How does a nanobody grip a surface where the hydrophobic side chains are scattered among charged and polar ones? That was the problem posed by a helix and its neighbouring strand on an acylphosphatase from Planctomycetota. Covering such a site strips water from polar groups, which then need new partners. All structures and binding outcomes here were predicted from models of the complex, and none was measured.

The target sequence: MSQSRYDIRFTGRVQGVGFRMTAQRVARDYTVAGWVRNEPDGSVRCVTEGETSELDRFVEAVQHAMAGNIQDTQIQRSTATGEFTEFSIRH

The starting nanobody (VHH): EVQLVESGGRLVRTGGSLRLSCAASGRTFSDYSMGWFRQAPGKEREVVAAISRKTDFTWHADFVKGRFTISRDNAKNTVYLQMNSLKPEDTAVYYCAAAVLIYQSDSQYDYWGQGTQVTVSS

Co-folded model of the target and the binder:
Amino acid sequence: MSQSRYDIRFTGRVQGVGFRMTAQRVARDYTVAGWVRNEPDGSVRCVTEGETSELDRFVEAVQHAMAGNIQDTQIQRSTATGEFTEFSIRH
Amino acid sequence: EVQLVESGGRLVRTGGSLRLSCAASGRTFSDYSMGWFRQAPGKEREVVAAISRKTDFTWHADFVKGRFTISRDNAKNTVYLQMNSLKPEDTAVYYCAAAVLIYQSDSQYDYWGQGTQVTVSS
């Protein structure tokens, strides 16, 4: 099973609404590791690694939890680096 | 591989209603989130509505809220778009599309139908 890396950009009313805390909480339910950060342009960026099916379920759960706030989700996919051991909030 | 076929597009008068259908074949329909997109001549293709694969979570573009409703019937492998209070600006080719996740960008969807023409007359 190959490990994937998702570089995710969530746009909408996503900052100042508990988004990063919600993403970290959701990540506990999946075998994924990475980070989530507010970006200067008002978006939230999430870089995370895991099996593709786990990553898809993680993103789906975040989309469900933050449905009223997300206007768009953009994902760029690549091969995992293996650099992450946890899911953290960054500044 | 999933194959998608839209149907139900036709000419309707302003204020009228129409239901579009998108039948899926091949891989299991329930593994996919579905979206409806539209493209008017000379315009970029735009998302209209989307529905999640396992739940009935739906998303609708602001320009169709209160008028259009996406739904799915997993037993029939079909997604629907109920279109009410139609306006001339709704004239477009309507496409259904499939991906694992809901997206608002057409570039993120993996499978596409051929489209069905909706024309709304004055």
């Amino acid at each position: 099973m190959s490990q994937s890396r998702y570089d995710i950009r969530f746009t909408g009313r996503v900052q100042g609404v508990g988004f990063r805390m919600t993403a970290q909480r959701v990540a506990r339910d999946y075998t994924v590791a990475g980070w989530v950060r507010n970006e200067p342009d008002g978006s939230v960026r999430c870089v995370t690694e895991g099996e593709t099916s786990e990553l898809d379920r993680f993103v789906e759960a975040v989309q469900h939890a933050m449905a009223g706030n997300i206007q768009d989700t953009q994902i760029q996919r690549s091969t995992a680096t293996g650099e992450f051991t946890e899911f953290s909030i960054r500044h | 591989e999933v194959q998608l076929v839209e149907s139900g597009g036709r000419l309707v008068r302003t204020g009228g209603s129409l239901r579009l259908s998108c039948a899926a074949s091949g891989r299991t329909f329930s593994d996919y989130s579905m979206g409806w997109f539209r493209q008017a001549p000379g315009k970029e293709r735009e998302v209209v509505a989307a529905i999640s694969r396992k739940t009935d979570f739906t998303w609708h573009a602001d320009f169709v809220k209160g008028r259009f409703t996406i739904s799915r019937d997993n037993a029939k492998n079909t997604v629907y778009l109920q279109m009410n209070s139609l306006k001339p600006e709704d004239t477009a080719v309507y496409y259904c599309a499939a991906a694992v996740l809901i997206y608002q960008s057409d570039s993120q969807y993996d499978y596409w139908g051929q489209g069905t023409q909706v024309t709304v007359s004055s």

Residues are numbered sequentially along each chain, without an antibody numbering scheme. Every substitution was made in the binder, and each design was built on and compared with the baseline, meaning the best design up to that point.

## Design 1: I102W

I102W, in CDR3, left the ranking essentially unchanged. The starting nanobody could not be placed reliably on the target, whereas Trp102 lay against target Gln63 and hydrogen-bonded to it through both backbone and side chain. Those contacts brought no clear advantage, so the start remained the baseline.

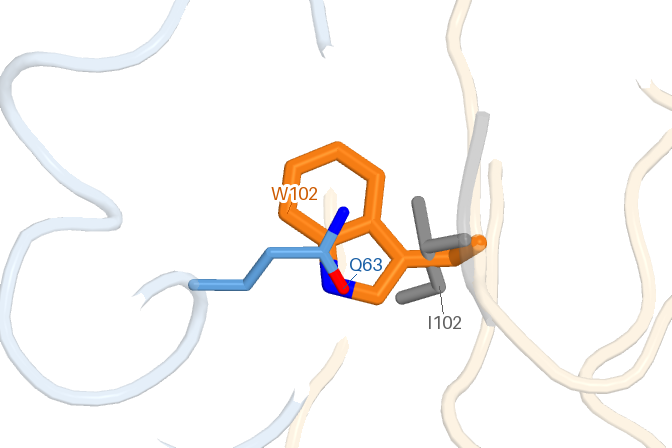
I102W beside target Gln63, with the old side chain in gray, the new one in orange and the target in blue. Only one of the repeated predictions is pictured each time, with dashes for its possible hydrogen bonds; only those that persist from model to model count as bonds in the text.

## Design 2: L101N

The neighbouring CDR3 substitution, L101N, ranked lower and was dropped. It replaced a hydrophobic side chain with a polar amide, but neither version had a dependable binding geometry, so contacts could not explain the difference.

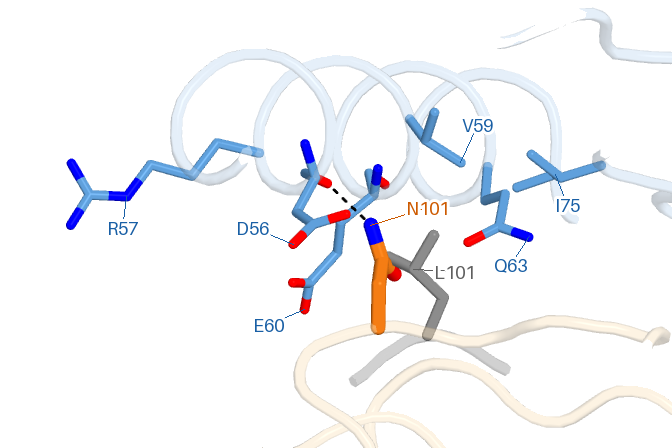
L101N with target Asp56, Val59, Glu60 and nearby residues.

## Design 3: I102L

With I102L, the modelled interface improved, and this became the baseline. The previously uncertain complex now had a defined arrangement, with the backbone of Leu102 hydrogen-bonded to target Gln63. Leucine branches farther from the main chain than isoleucine, which may have made that loop shape easier to adopt.

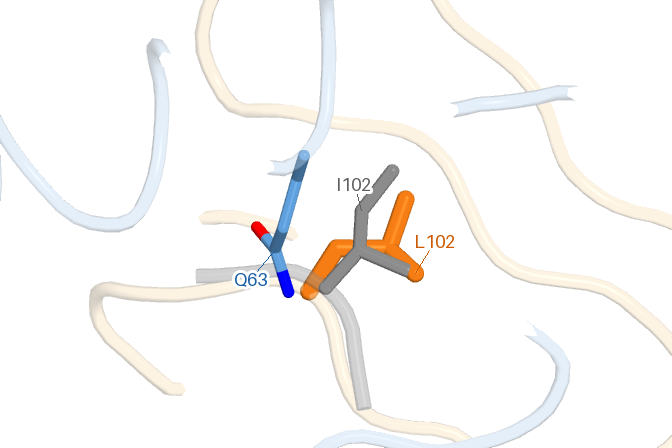
I102L next to target Gln63.

## Design 4: R53L

R53L, in CDR2, came out far behind in the prediction. Arg53 had formed a salt bridge with Glu60 on the target helix, and the leucine variant had no trustworthy placement. Removing the partner of that carboxylate was the likely cause.

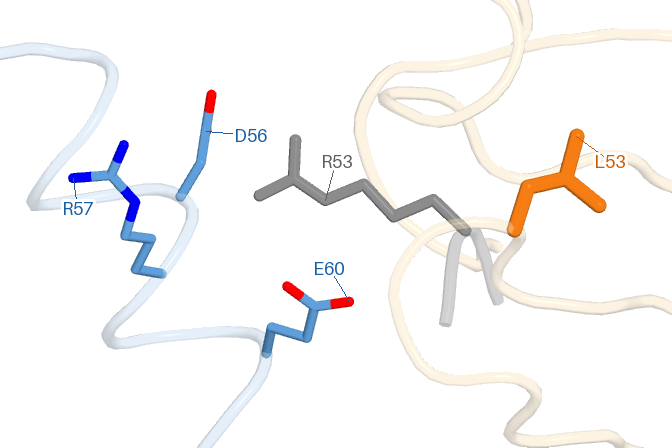
R53L overlaid on the baseline pose, near target Asp56, Arg57 and Glu60.

## Design 5: S52R and L101V

Combining S52R in CDR2 with L101V in CDR3 made the modelled interface deteriorate sharply. Ser52 had only grazed target His64, while Leu101 had rested against target Asp56, Val59 and Glu60. The variant no longer docked convincingly. A crowded arginine or a valine too short to reach could each have been responsible.

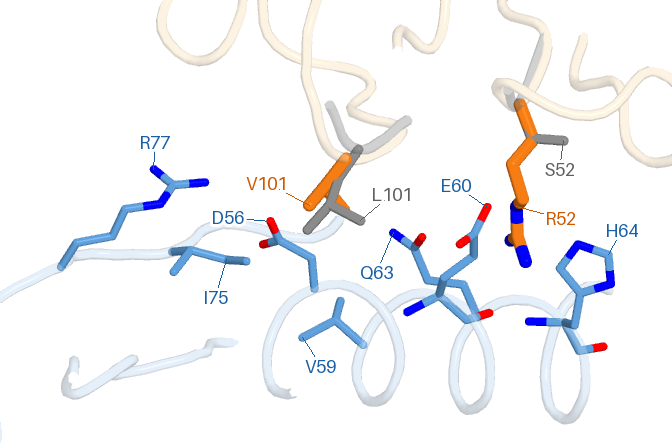
S52R and L101V overlaid on the baseline pose, with target Asp56, Val59, Glu60 and His64.

## Design 6: V100R

V100R ranked far lower. Val100 in CDR3 had packed against target Asp56, so arginine might seem a natural charge partner, yet the model lost its defined binding mode. Possibly the long side chain did not fit where the compact valine had.

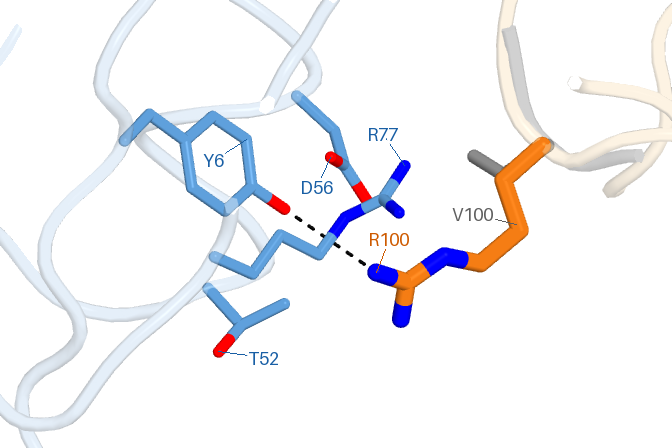
V100R among target Tyr6, Thr52, Asp56 and Arg77.

## Design 7: F57L

F57L, in CDR2, came out far ahead in the prediction and was carried forward. Phe57 had leaned on target His64 and Ala67, whereas Leu57 met target Gln63. A smaller, more flexible hydrophobic group may have sat more comfortably on the helix, although this shift hardly explained so large a gain.

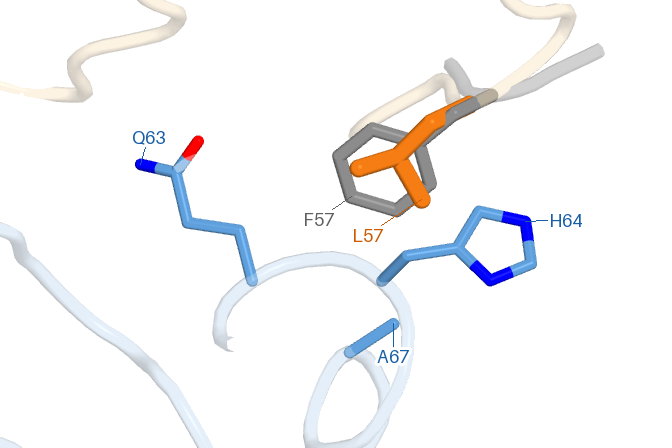
F57L alongside target Gln63, His64 and Ala67.

## Design 8: R53K and L101Q

Together, R53K and L101Q ranked far below the baseline. No reliable complex remained to show either the salt bridge from binder position 53 to target Glu60 or the helix packing at binder position 101. Lysine kept the charge with different hydrogen-bond geometry, and glutamine added polarity, but their effects could not be separated here.

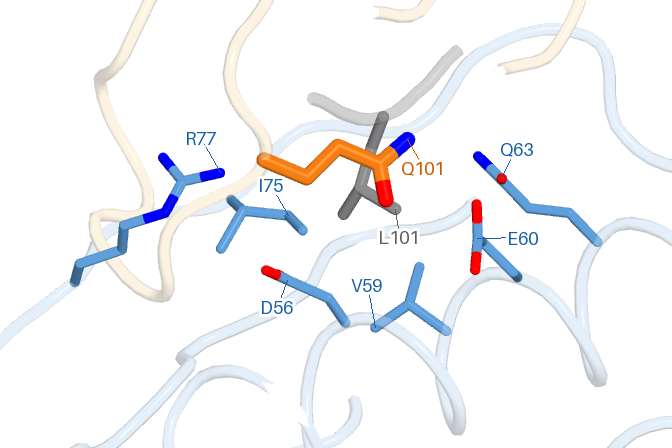
L101Q overlaid on the baseline pose, near target Asp56, Val59 and Glu60.

## Design 9: W59Q and S105R

W59Q in CDR2 with S105R in CDR3 ranked higher, and both joined the baseline. Trp59 had only brushed target Ile70 and Gln71, whereas Gln59 hydrogen-bonded to the Ile70 backbone. Ser105 had scarcely reached target Asp72 and Gln74, but Arg105 formed a salt bridge with the former and both packed against and hydrogen-bonded to the latter.

Binder Gln104 also shifted, gaining a hydrogen bond from its backbone to target Asp72 while losing its packing on target Gln71 and its bond to the target Thr73 backbone. Turning marginal contacts into polar pairings probably helped, though neither substitution could be credited alone.

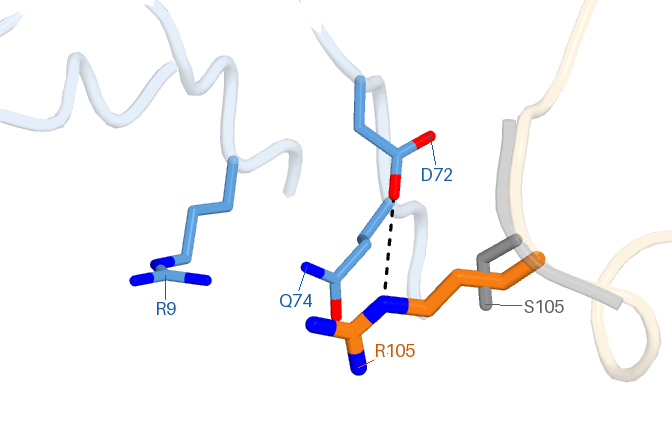
S105R with target Arg9, Asp72 and Gln74.

## Design 10: L102F

The modelled interface deteriorated with L102F. Phe102 kept the backbone hydrogen bond to target Gln63, but binder Arg53 lost its packing against target Glu60. The bulkier ring may have disturbed the fit nearby while adding no contact of its own.

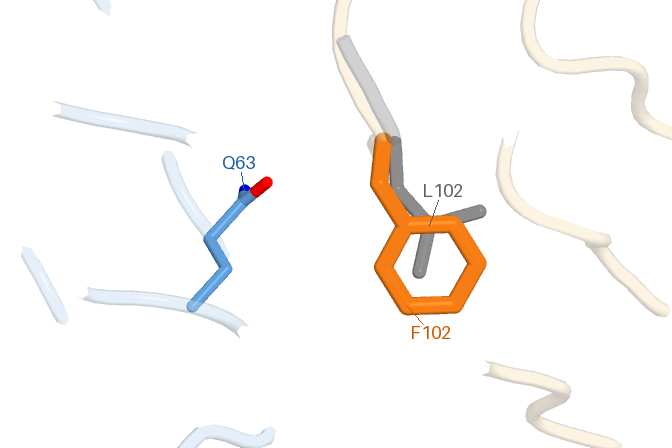
L102F beside target Gln63.

## Design 11: K54F

K54F, in CDR2, ranked lower. Both lysine and phenylalanine lay against target Glu60, so the contacts offered no clear explanation. Losing a positive charge near that acidic side chain was one plausible cost, even without a salt bridge.

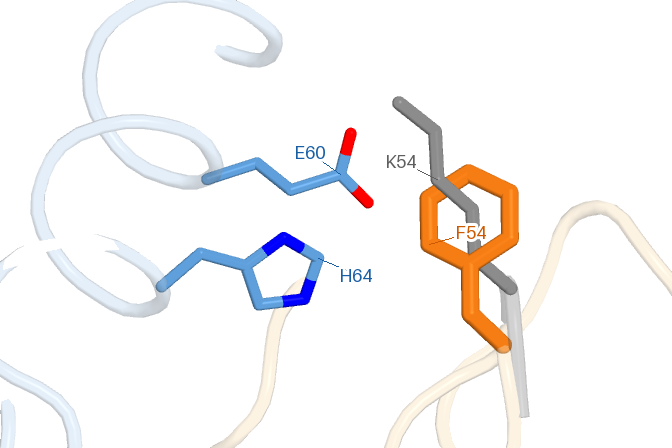
K54F near target Glu60 and His64.

## Design 12: Q108E

Q108E, in CDR3, fell far behind in the prediction. Gln108 had hydrogen-bonded to the backbone of target Ile75, while Glu108 made no lasting contact. The two are nearly the same shape, but a carboxylate cannot donate a hydrogen bond as an amide can, which probably mattered at this strand.

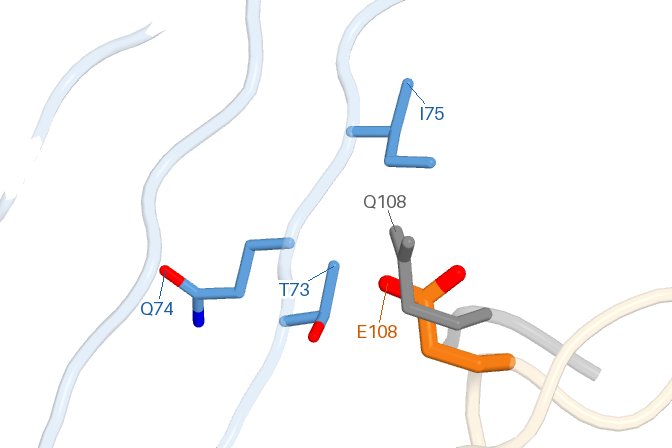
Q108E by target Thr73, Gln74 and Ile75.

## Design 13: Y103F

Y103F improved the modelled interface and was kept. Tyr103 in CDR3 had packed against target Thr73 and Ile75 and hydrogen-bonded to target Arg77. Phe103 retained the packing without the bond. The ring appeared to be the useful part, and the hydroxyl's bond may not have repaid the cost of removing it from water.

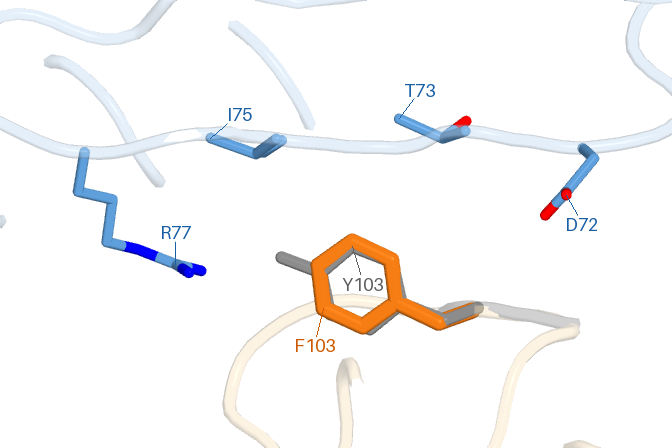
Y103F with target Asp72, Thr73, Ile75 and Arg77.

## Design 14: L101F

With L101F, the design ranked far lower. Leu101 had fitted against target Asp56, Val59 and Glu60, but the phenylalanine variant found no settled position. Hydrophobicity alone seemed insufficient, perhaps because the rigid ring was too large for this spot.

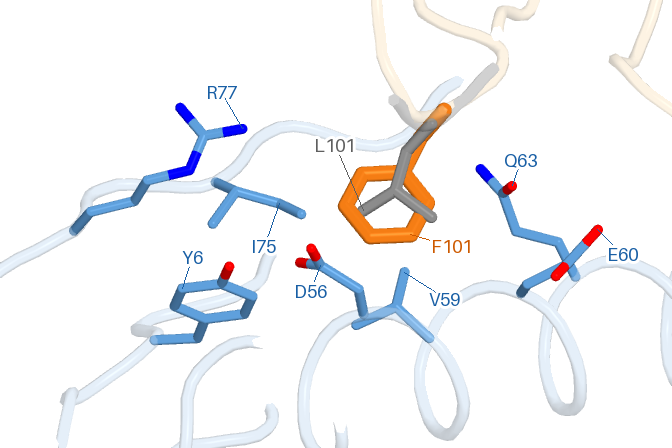
L101F among target Asp56, Val59, Glu60 and their neighbours.

## Design 15: L102T

L102T caused a steep deterioration in the modelled interface. Leu102 had bonded through its backbone to target Gln63, whereas with threonine the docking became uncertain. Threonine and the original isoleucine both branch at the beta carbon, supporting the idea that such branching hindered this loop.

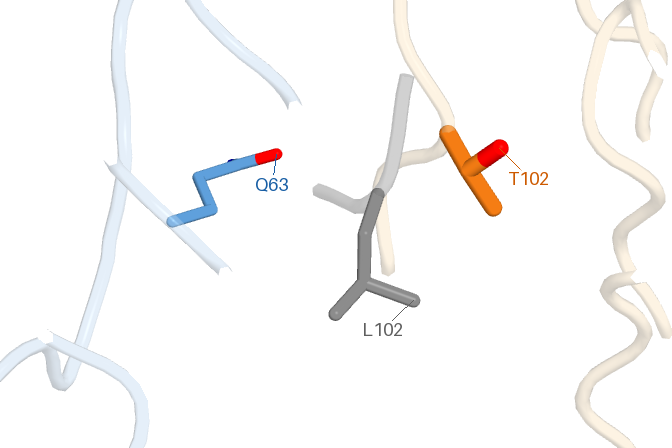
L102T next to target Gln63.

## Design 16: Q104D

The prediction put Q104D far behind the baseline. Gln104 in CDR3 had packed against target Asp72 and bonded to it through the binder backbone, but the variant could not be positioned with confidence. Repulsion between the two aspartates was a likely reason.

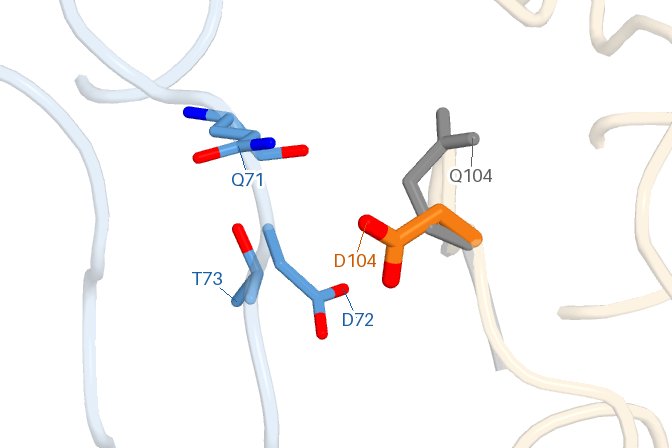
Q104D overlaid on the baseline pose, with target Gln71, Asp72 and Thr73.

## Design 17: L101Q

On its own, L101Q ranked far lower. Gln101 still touched target Val59 and gained hydrogen bonds to the backbone and side chain of target Asp56, but it lost leucine's packing against Asp56 and Glu60. The new bonds apparently could not replace a close nonpolar fit. This substitution might therefore have accounted for Design 8, leaving the effect of R53K unresolved.

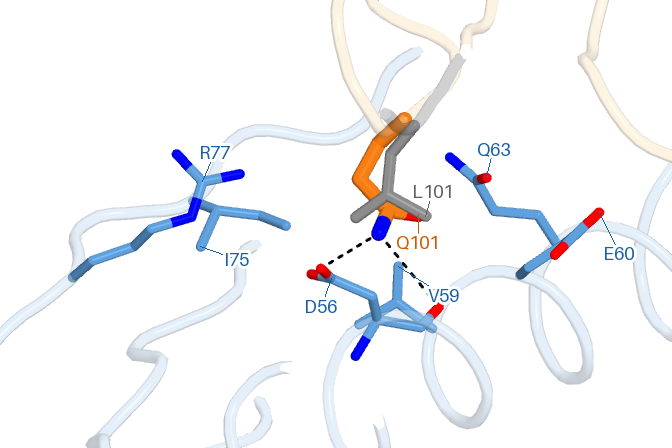
L101Q against target Asp56, Val59 and Glu60.

## Design 18: F103V and Q108E

F103V paired with Q108E came out far behind in the prediction. Phe103 had covered target Thr73 and Ile75, and Gln108 had engaged target Gln74 and the Ile75 backbone. The variant had no credible docked arrangement. Because Q108E had already been very costly alone, this revealed little about valine.

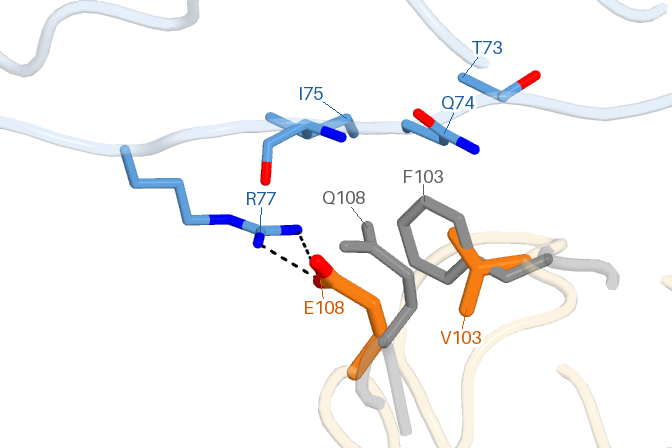
F103V and Q108E with target Thr73, Gln74, Ile75 and Arg77.

## Design 19: R53Y

The modelled interface deteriorated greatly with R53Y. Tyr53 still packed against target Glu60, but a hydrogen bond replaced the salt bridge. Taken with R53L, this suggested that a neutral side chain was a poor substitute for arginine's charge pairing.

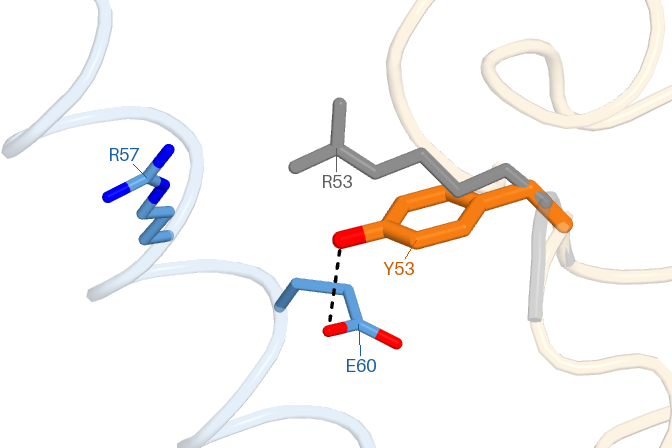
R53Y near target Arg57 and Glu60.

## The best design and what the predictions favored

Design 13 was the best overall and ranked far above the start, carrying F57L, W59Q, I102L, Y103F and S105R in a confidently predicted interface.

Its sequence: EVQLVESGGRLVRTGGSLRLSCAASGRTFSDYSMGWFRQAPGKEREVVAAISRKTDLTQHADFVKGRFTISRDNAKNTVYLQMNSLKPEDTAVYYCAAAVLLFQRDSQYDYWGQGTQVTVSS

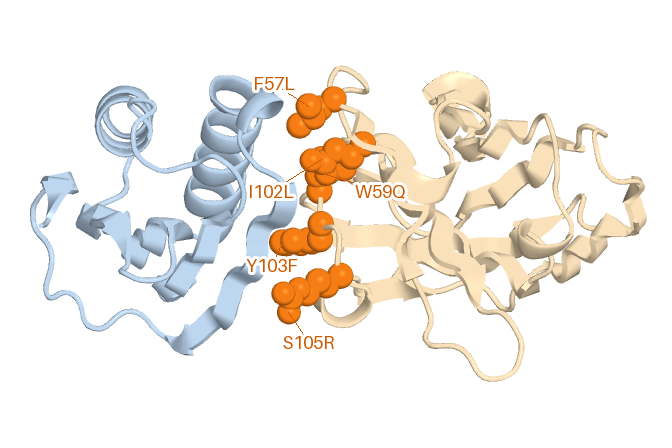
The whole final complex, with the target in pale blue, the binder in pale orange and side chains that differ from the start as orange spheres.

Along the target helix, the predictions favored binder Arg53 as the charge partner of target Glu60, with binder Lys54 retained nearby. They also favored aliphatic side chains: binder Val100 against target Asp56, binder Leu101 across target Asp56, Val59 and Glu60, and binder Leu57, which met target Ala67 in the final model. Binder position 102 bonded to target Gln63 through its backbone and did best as leucine.

Along the strand, they favored a plain aromatic ring at binder position 103 over target Thr73 and Ile75, and neutral glutamines at binder positions 104 and 108. Binder Gln59 and Arg105 were favored as a pair, the first reaching the backbone of target Ile70 in the adjoining loop and the second target Asp72 and Gln74.

In the binder, the predictions argued against acidic residues at 104 or 108, neutral ones at 53, arginine at 100, polar or aromatic residues at 101, and beta-branched or aromatic ones at 102. At positions 101 and 103, they preferred a well-fitted nonpolar side chain to additional hydrogen bonds.